The binder covers a largely helical surface of the B12-binding N-terminal domain-containing protein from Alkalibaculum. Methionines, isoleucines and other nonpolar side chains make up much of this surface, with charged and polar groups among them. The 90-residue minibinder lays its first helix along it, supported by its third. All structures and binding effects described here come from computation, not measurement.

Target sequence: MIDYEGFSKALGKLHEEEALRLAHEFINSDPNEEEEKLFMKAAQNGIDTVAEQFEMRKYSVGELIYAKEILSQIMDMILPKMHAVES

Starting binder: MNNAAQLIIQLLILEKILAKLLIRLIAKKSDDDDDFVKKLKKKLDDADDKFDKILKADDDDIDEDELMDIHREFAKIAVEFYAYREKKRQ

The two are predicted to dock like this:
């Protein structure tokens, strides 16, 4: 069972290792459509938190770059699933 | 995973939100007359235009290679800004 709230919190706090661990667990869990929606909702909530912290001046450029890097690494985990053609 | 392309699109939407915040920060932290800042803003605007074009496409018409090009462009812009900021701090 994926901890979607934990993923959202790790992403919003820029806890890279935890966010990537949970994203990796999700991607390898063979998720169905409902689970994909839960994951994306959690990701959206996490990024909303980053945006809020930036607006409150608690986050700045370093945090924005770090958040983008975490998203980039998550996308890198998904890319093999797009290009992997299983016979 | 049933909708890897859709997940990538949604993650790119989130990256676009962060890119817009980065543009606002660049404008605040740097002189608007700075040629490097102007070039960086143009790169972000160009990437944003490409992204909007993909968002308007039907799901069946989504170009995955173009999605990855936009992703790489945003990443390059973030790295360029960080390097520029470190240089100005010295």
């Amino acid at each position: 069972m994926i901890d979607y709230e934990g993923f959202s919190k790790a992403l919003g706090k820029l806890h890279e290792e935890e966010a990537l661990r949970l994203a990796h667990e999700f991607i390898n869990s063979d998720p169905n459509e409902e689970e994909e929606k839960l994951f994306m909702k959690a990701a959206q909530n996490g990024i909303d938190t980053v945006a809020e912290q930036f607006e409150m001046r608690k986050y700045s450029v370093g945090e924005l770059i770090y958040a983008k890097e975490i998203l980039s690494q998550i996308m890198d985990m998904i890319l093999p699933k797009m290009h992997a053609v299983e016979s | 995973m049933n909708n890897a392309a859709q997940l990538i699109i949604q993650l790119l939407i989130l990256e676009k939100i962060l890119a817009k915040l980065l543009i606002r920060l660049i404008a605040k932290k740097s002189d608007d007359d700075d040629d490097f800042v102007k070039k960086l803003k143009k790169k972000l605007d160009d990437a944003d235009d490409k992204f909007d074009k993909i968002l308007k496409a039907d799901d069946d018409d989504i170009d995955e290679d173009e999605l990855m090009d936009i992703h790489r462009e945003f990443a390059k812009i973030a790295v360029e800004f960080y390097a520029y900021r470190e240089k100005k701090r010295q």

Each trial alters the reference, meaning the best binder so far, and is compared with it.

The predicted outcome of R24Y for engagement of the target is a large loss. Binder Arg24, on helix 1, forms a salt bridge with target Glu55, and the variant has no reliable placement. Tyrosine cannot supply a positive charge, which suggests that this pairing matters. Arginine stays.

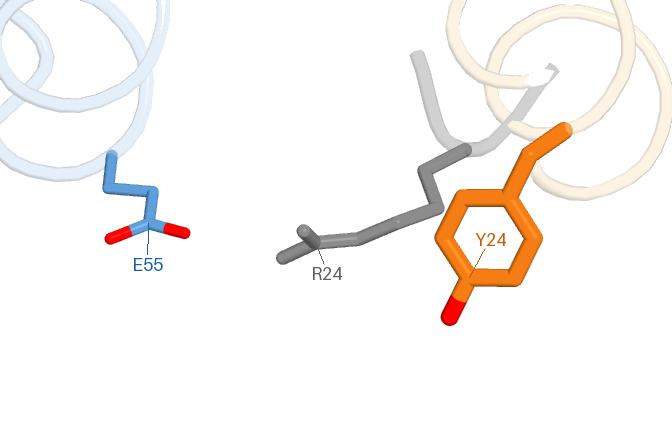
R24Y beside target Glu55, with the old side chain gray, the new one orange and the target's residues blue. In every panel, a dashed line is a polar contact in that particular model; the description keeps to bonds found in a majority of the models.

Y82A versus the reference: about equivalent in predicted binding. Binder Tyr82, on helix 3, rests against target Ile65, which alanine scarcely reaches. The ring seems dispensable, but removing it gains nothing, so the reference stands.

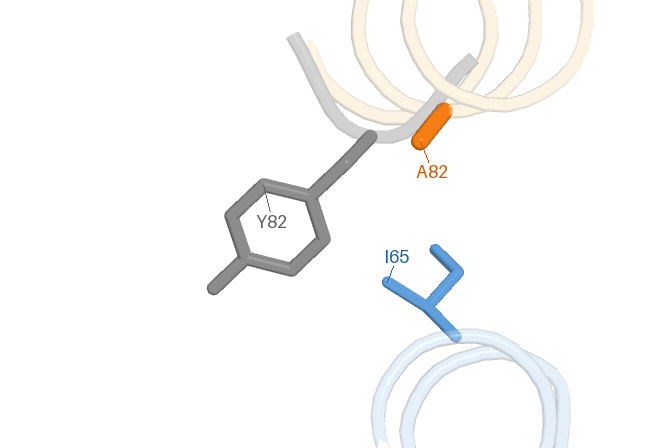
Y82A beside target Ile65.

The L11D+L12F+L21F+F74H variant is dropped, with far worse predicted binding. In the reference, binder Leu11 and Leu12 meet target Met75, Leu21 meets target Ala51, Phe54 and Leu64, and Phe74 grazes target Lys68. No convincing complex emerges. Burying charged aspartate between target Met40 and Met75 is a plausible cause, though no substitution is isolated.

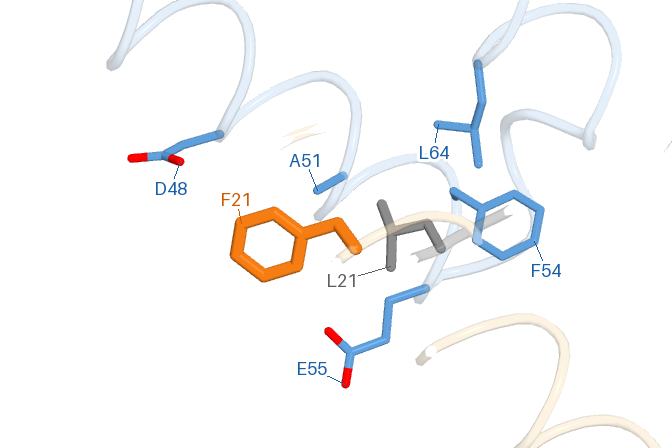
L21F among target Asp48, Ala51, Phe54, Glu55 and Leu64.

Following N3K+A5G+L22D+L25V, the complex is predicted to be far less stable, and the variant is discarded. Binder Leu25 lies against target Val61, with Leu22 at the edge of the same nonpolar patch. The new contacts are uncertain, but aspartate may bring an unwelcome charge there, while glycine and valine may weaken helix 1.

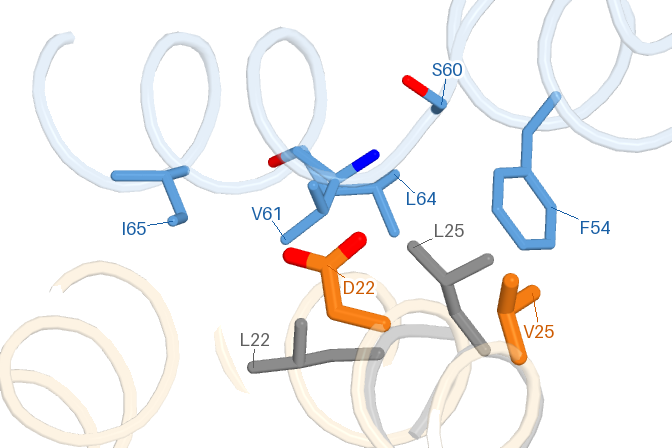
L25V+L22D laid onto the earlier design's pose, near target Phe54, Val61, Leu64 and Ile65.

The computed outcome of L12A+L21F+H71K+F74Y is a large loss of binding. Binder His71 normally hydrogen-bonds to target Ser72 and joins Leu12 against target Met75. The variant cannot be placed reliably and is set aside. Uncovering that methionine could be responsible, as could crowding by Phe21.

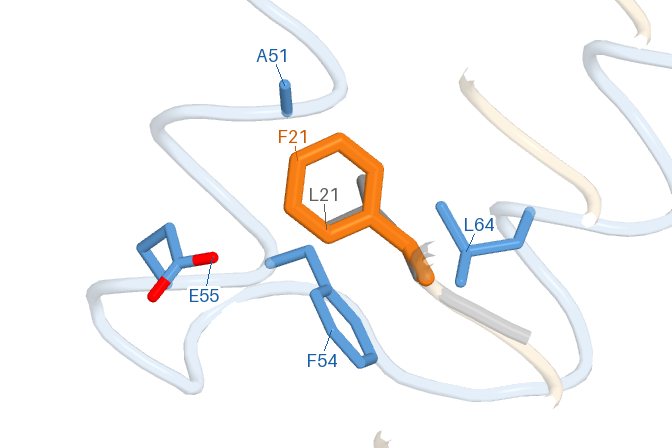
L21F with target Ala51, Phe54, Glu55 and Leu64.

I8L+K28R+E64D versus the reference: weaker in the prediction, and not kept. Binder position 8 still touches target Met75, Ile78 and Met82, position 28 remains near the like charge of target Arg57, and position 64 still meets target Met82. These similar contacts do not explain the loss.

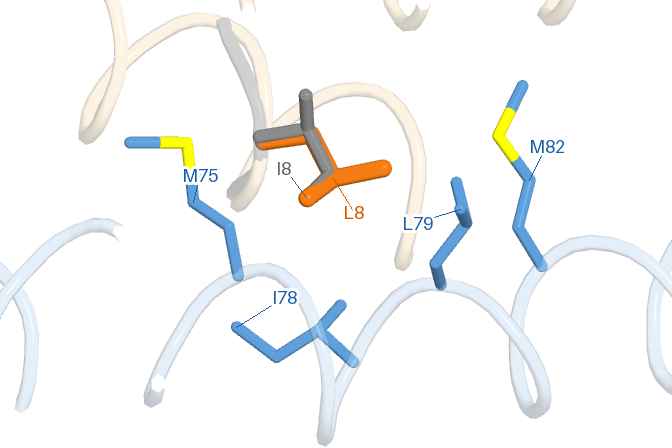
I8L among target Met75, Ile78, Leu79 and Met82.

The I8Y+L25F variant is a keeper, predicted to bind better, and becomes the reference. Binder Tyr8 retains isoleucine's partners, while Phe25 reaches target Phe54 as well as Val61. Binder Lys28 also no longer sits close to target Arg57. Larger rings may cover these nonpolar patches more fully, though neither can be credited alone.

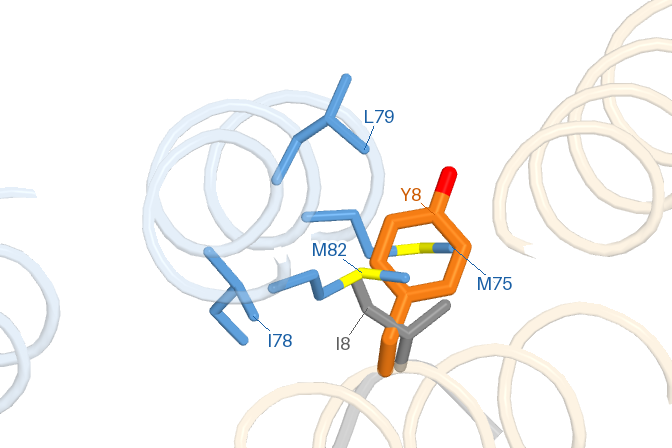
I8Y among target Met75, Ile78, Leu79 and Met82.

Following L14S, the modelled complex is about equally stable. Binder Leu14 contacts target Ala43, Gln44 and Ile47, whereas serine keeps only Ile47. Nearby, binder Leu11 trades target Met40 for Ile78. Position 14 apparently tolerates a small polar side chain, so lost contacts need not be costly. Leucine stays.

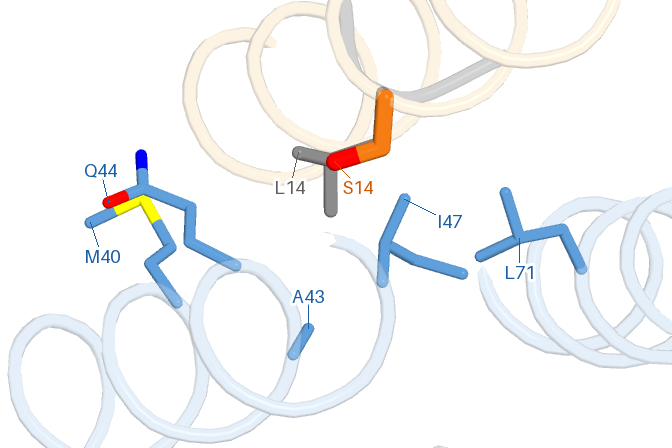
L14S with target Met40, Ala43, Gln44, Ile47 and Leu71.

The outcome of M1Y+L18V+L22T+L67M for predicted engagement is a large loss. Binder Leu18 nestles among target Ile47, Ala67 and Lys68, and Leu22 meets target Val61 and Leu64. The variant finds no dependable fit and is rejected. Valine and threonine are shorter and branch near the backbone, so they may cost both packing and helix stability, although the other substitutions could contribute.

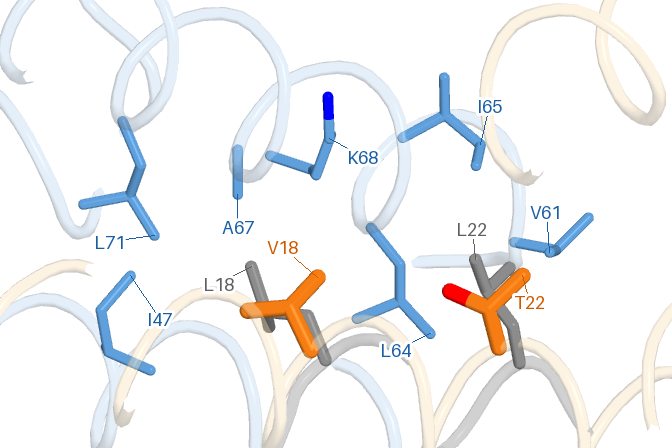
L18V+L22T near target Ile47, Val61, Leu64, Ala67 and Lys68.

E15K+H71K versus the reference: far weaker, as computed. Binder Glu15 forms a salt bridge with target Lys68, so lysine would turn attraction into repulsion. Replacing His71 may also disrupt its fit against target Ser72 and Met75. The variant's arrangement is uncertain, either substitution could be responsible, and neither is kept.

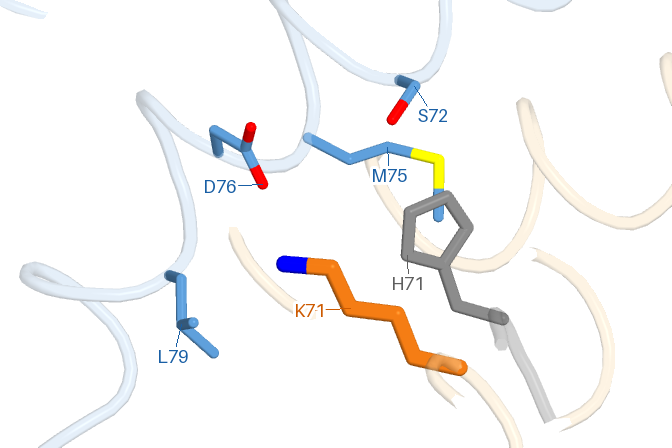
H71K laid onto the earlier design's pose, near target Ser72, Met75, Asp76 and Leu79.

The Y82L variant is carried forward, with better predicted binding. Binder Leu82 touches target Ile65 just as tyrosine does, and the gain comes despite binder Lys28 again approaching target Arg57. Since alanine makes little difference here, a medium-sized nonpolar side chain may fit best, but the contacts alone do not show why.

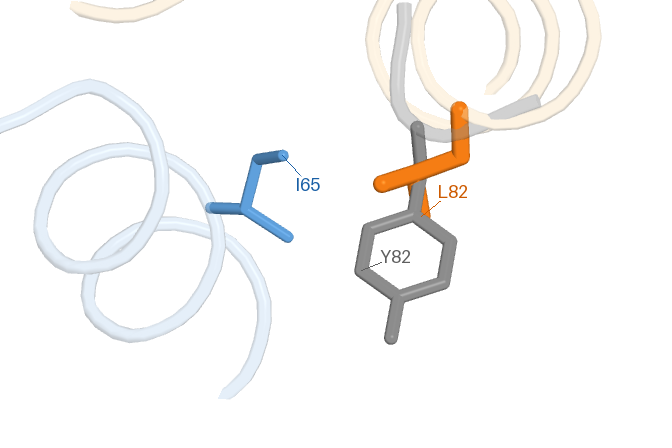
Y82L beside target Ile65.

Following M1S+N3R+E64P, the complex is predicted to be more stable, and all three join the reference. Binder Met1 leans on target Ile27, Pro31, Ile78 and Lys81; Ser1 instead makes backbone hydrogen bonds with target Lys81 and Met82. Arg3 replaces a backbone hydrogen bond to target Glu36 with a salt bridge and hydrogen-bonds to the backbone of target Pro31. Pro64 rests on target Met82 and His83, giving up a hydrogen bond to the latter. Better anchoring of the binder's N-terminus may explain the shared gain.

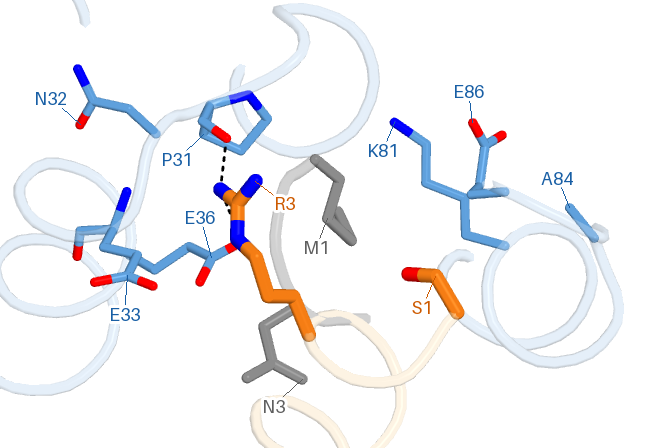
M1S+N3R, with the old binder laid onto the new pose, near target Pro31, Glu36, Lys81 and Glu86.

The expected outcome of R3V+L7F+Y8Q+E15D is a large loss of binding, leaving the reference unchanged. No trustworthy placement emerges, and several causes are possible. Valine cannot keep the salt bridge to target Glu36, phenylalanine may crowd target Met40 and Ile78, glutamine removes the ring covering target Met75 and Met82, and aspartate may fall short of target Lys68.

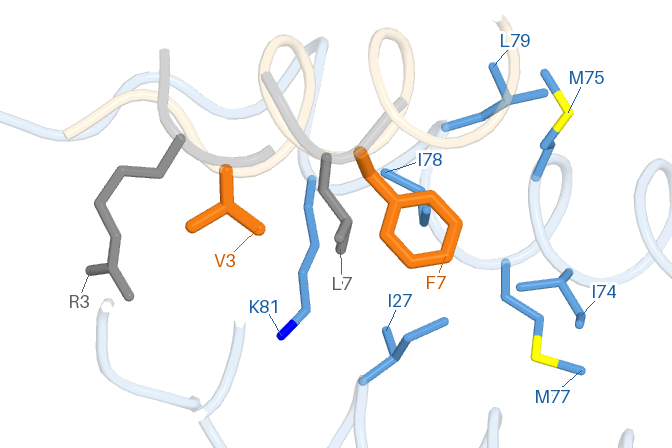
L7F+R3V laid onto the earlier design's pose, near target Ile27, Ile74, Ile78 and Lys81.

L14M versus the reference: roughly equivalent in modelled affinity, and not adopted. Methionine meets the same target residues as leucine, namely Ala43, Gln44 and Ile47. Together with the serine trial, this suggests a permissive position.

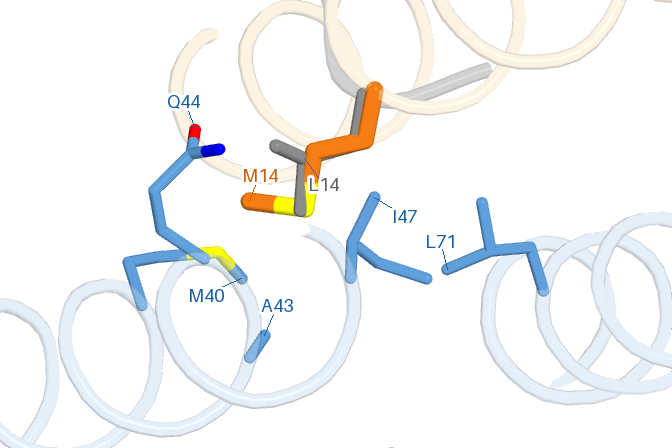
L14M with target Met40, Ala43, Gln44, Ile47 and Leu71.

The A5I+I17Q+L21A variant brings no clear predicted gain or loss and is left behind. Binder Ile5 settles against target Met82. Gln17 hydrogen-bonds to target Gln44 and Asp48, where isoleucine has no lasting partner. Ala21 keeps target Phe54 and Leu64 but loses Ala51. Gains and losses may cancel, or each may simply be small.

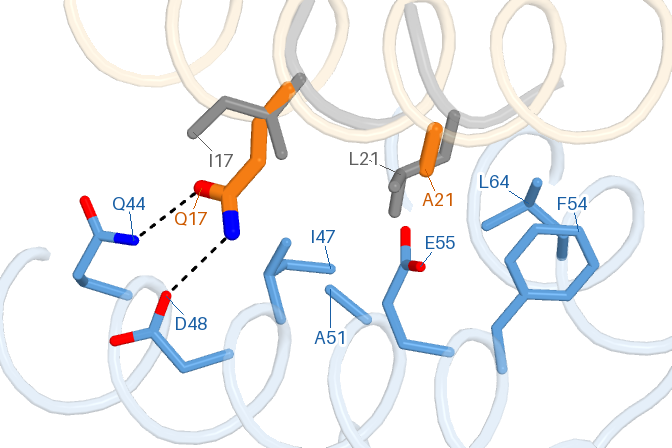
L21A+I17Q near target Gln44, Asp48, Ala51, Phe54 and Leu64.

Following L14M+I17Q+E80D+R85Y, the computed complex is more stable, and the variant becomes the reference. Binder Met14 now also reaches target Leu71, Gln17 again bonds to target Gln44 and Asp48, and Tyr85 covers target Val61, which arginine only brushes. Position 80 has no steady target contact either way. Meanwhile, binder Glu15 loses its salt bridge to target Lys68, and Leu82 its contact with target Ile65. L14M alone is neutral, so the gain probably involves the other substitutions or their combination.

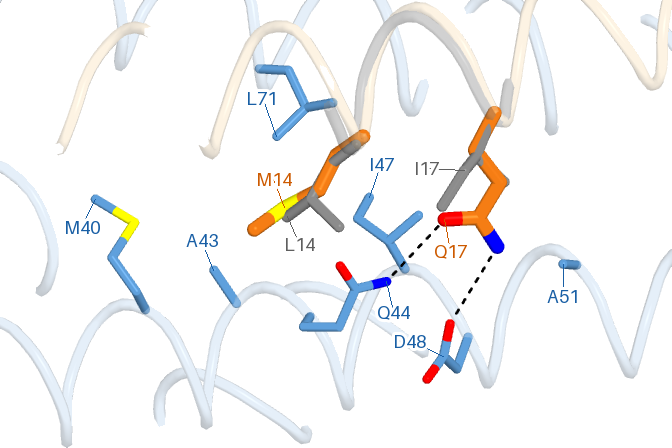
L14M+I17Q near target Ala43, Gln44, Ile47, Asp48 and Leu71.

This design is the best overall. It carries M1S+N3R+I8Y+L14M+I17Q+L25F+E64P+E80D+Y82L+R85Y and is predicted to bind far better than the start, with a confidently modelled interface.

Final binder: SNRAAQLYIQLLIMEKQLAKLLIRFIAKKSDDDDDFVKKLKKKLDDADDKFDKILKADDDDIDPDELMDIHREFAKIAVDFLAYYEKKRQ

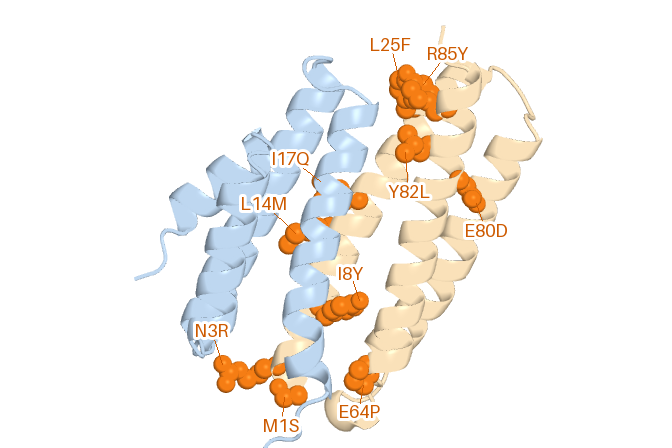
The whole final complex, with the target pale blue, the binder pale orange and side chains that differ from the start as orange spheres.

The predictions favor a nonpolar face on binder helix 1, with leucines at 7, 11, 12, 18, 21 and 22 and aromatic rings at 8 and 25, spanning the target's methionine-rich patch and its Phe54 and Val61 patch. Polar partners line that face: Arg3 for target Glu36, Gln17 for target Gln44 and Asp48, and Arg24 for target Glu55. On helix 3, they favor His71 beside target Ser72, leucine at 82 and tyrosine at 85. The preferences at 24 and 82, and the tolerance at 14, rest on single substitutions; the others are inferred from combinations or contacts. The predictions argue against losing Arg24 and, less directly, against charged or polar residues in the core of the nonpolar face, helix-weakening residues within helix 1, and positive charge opposite target Lys68.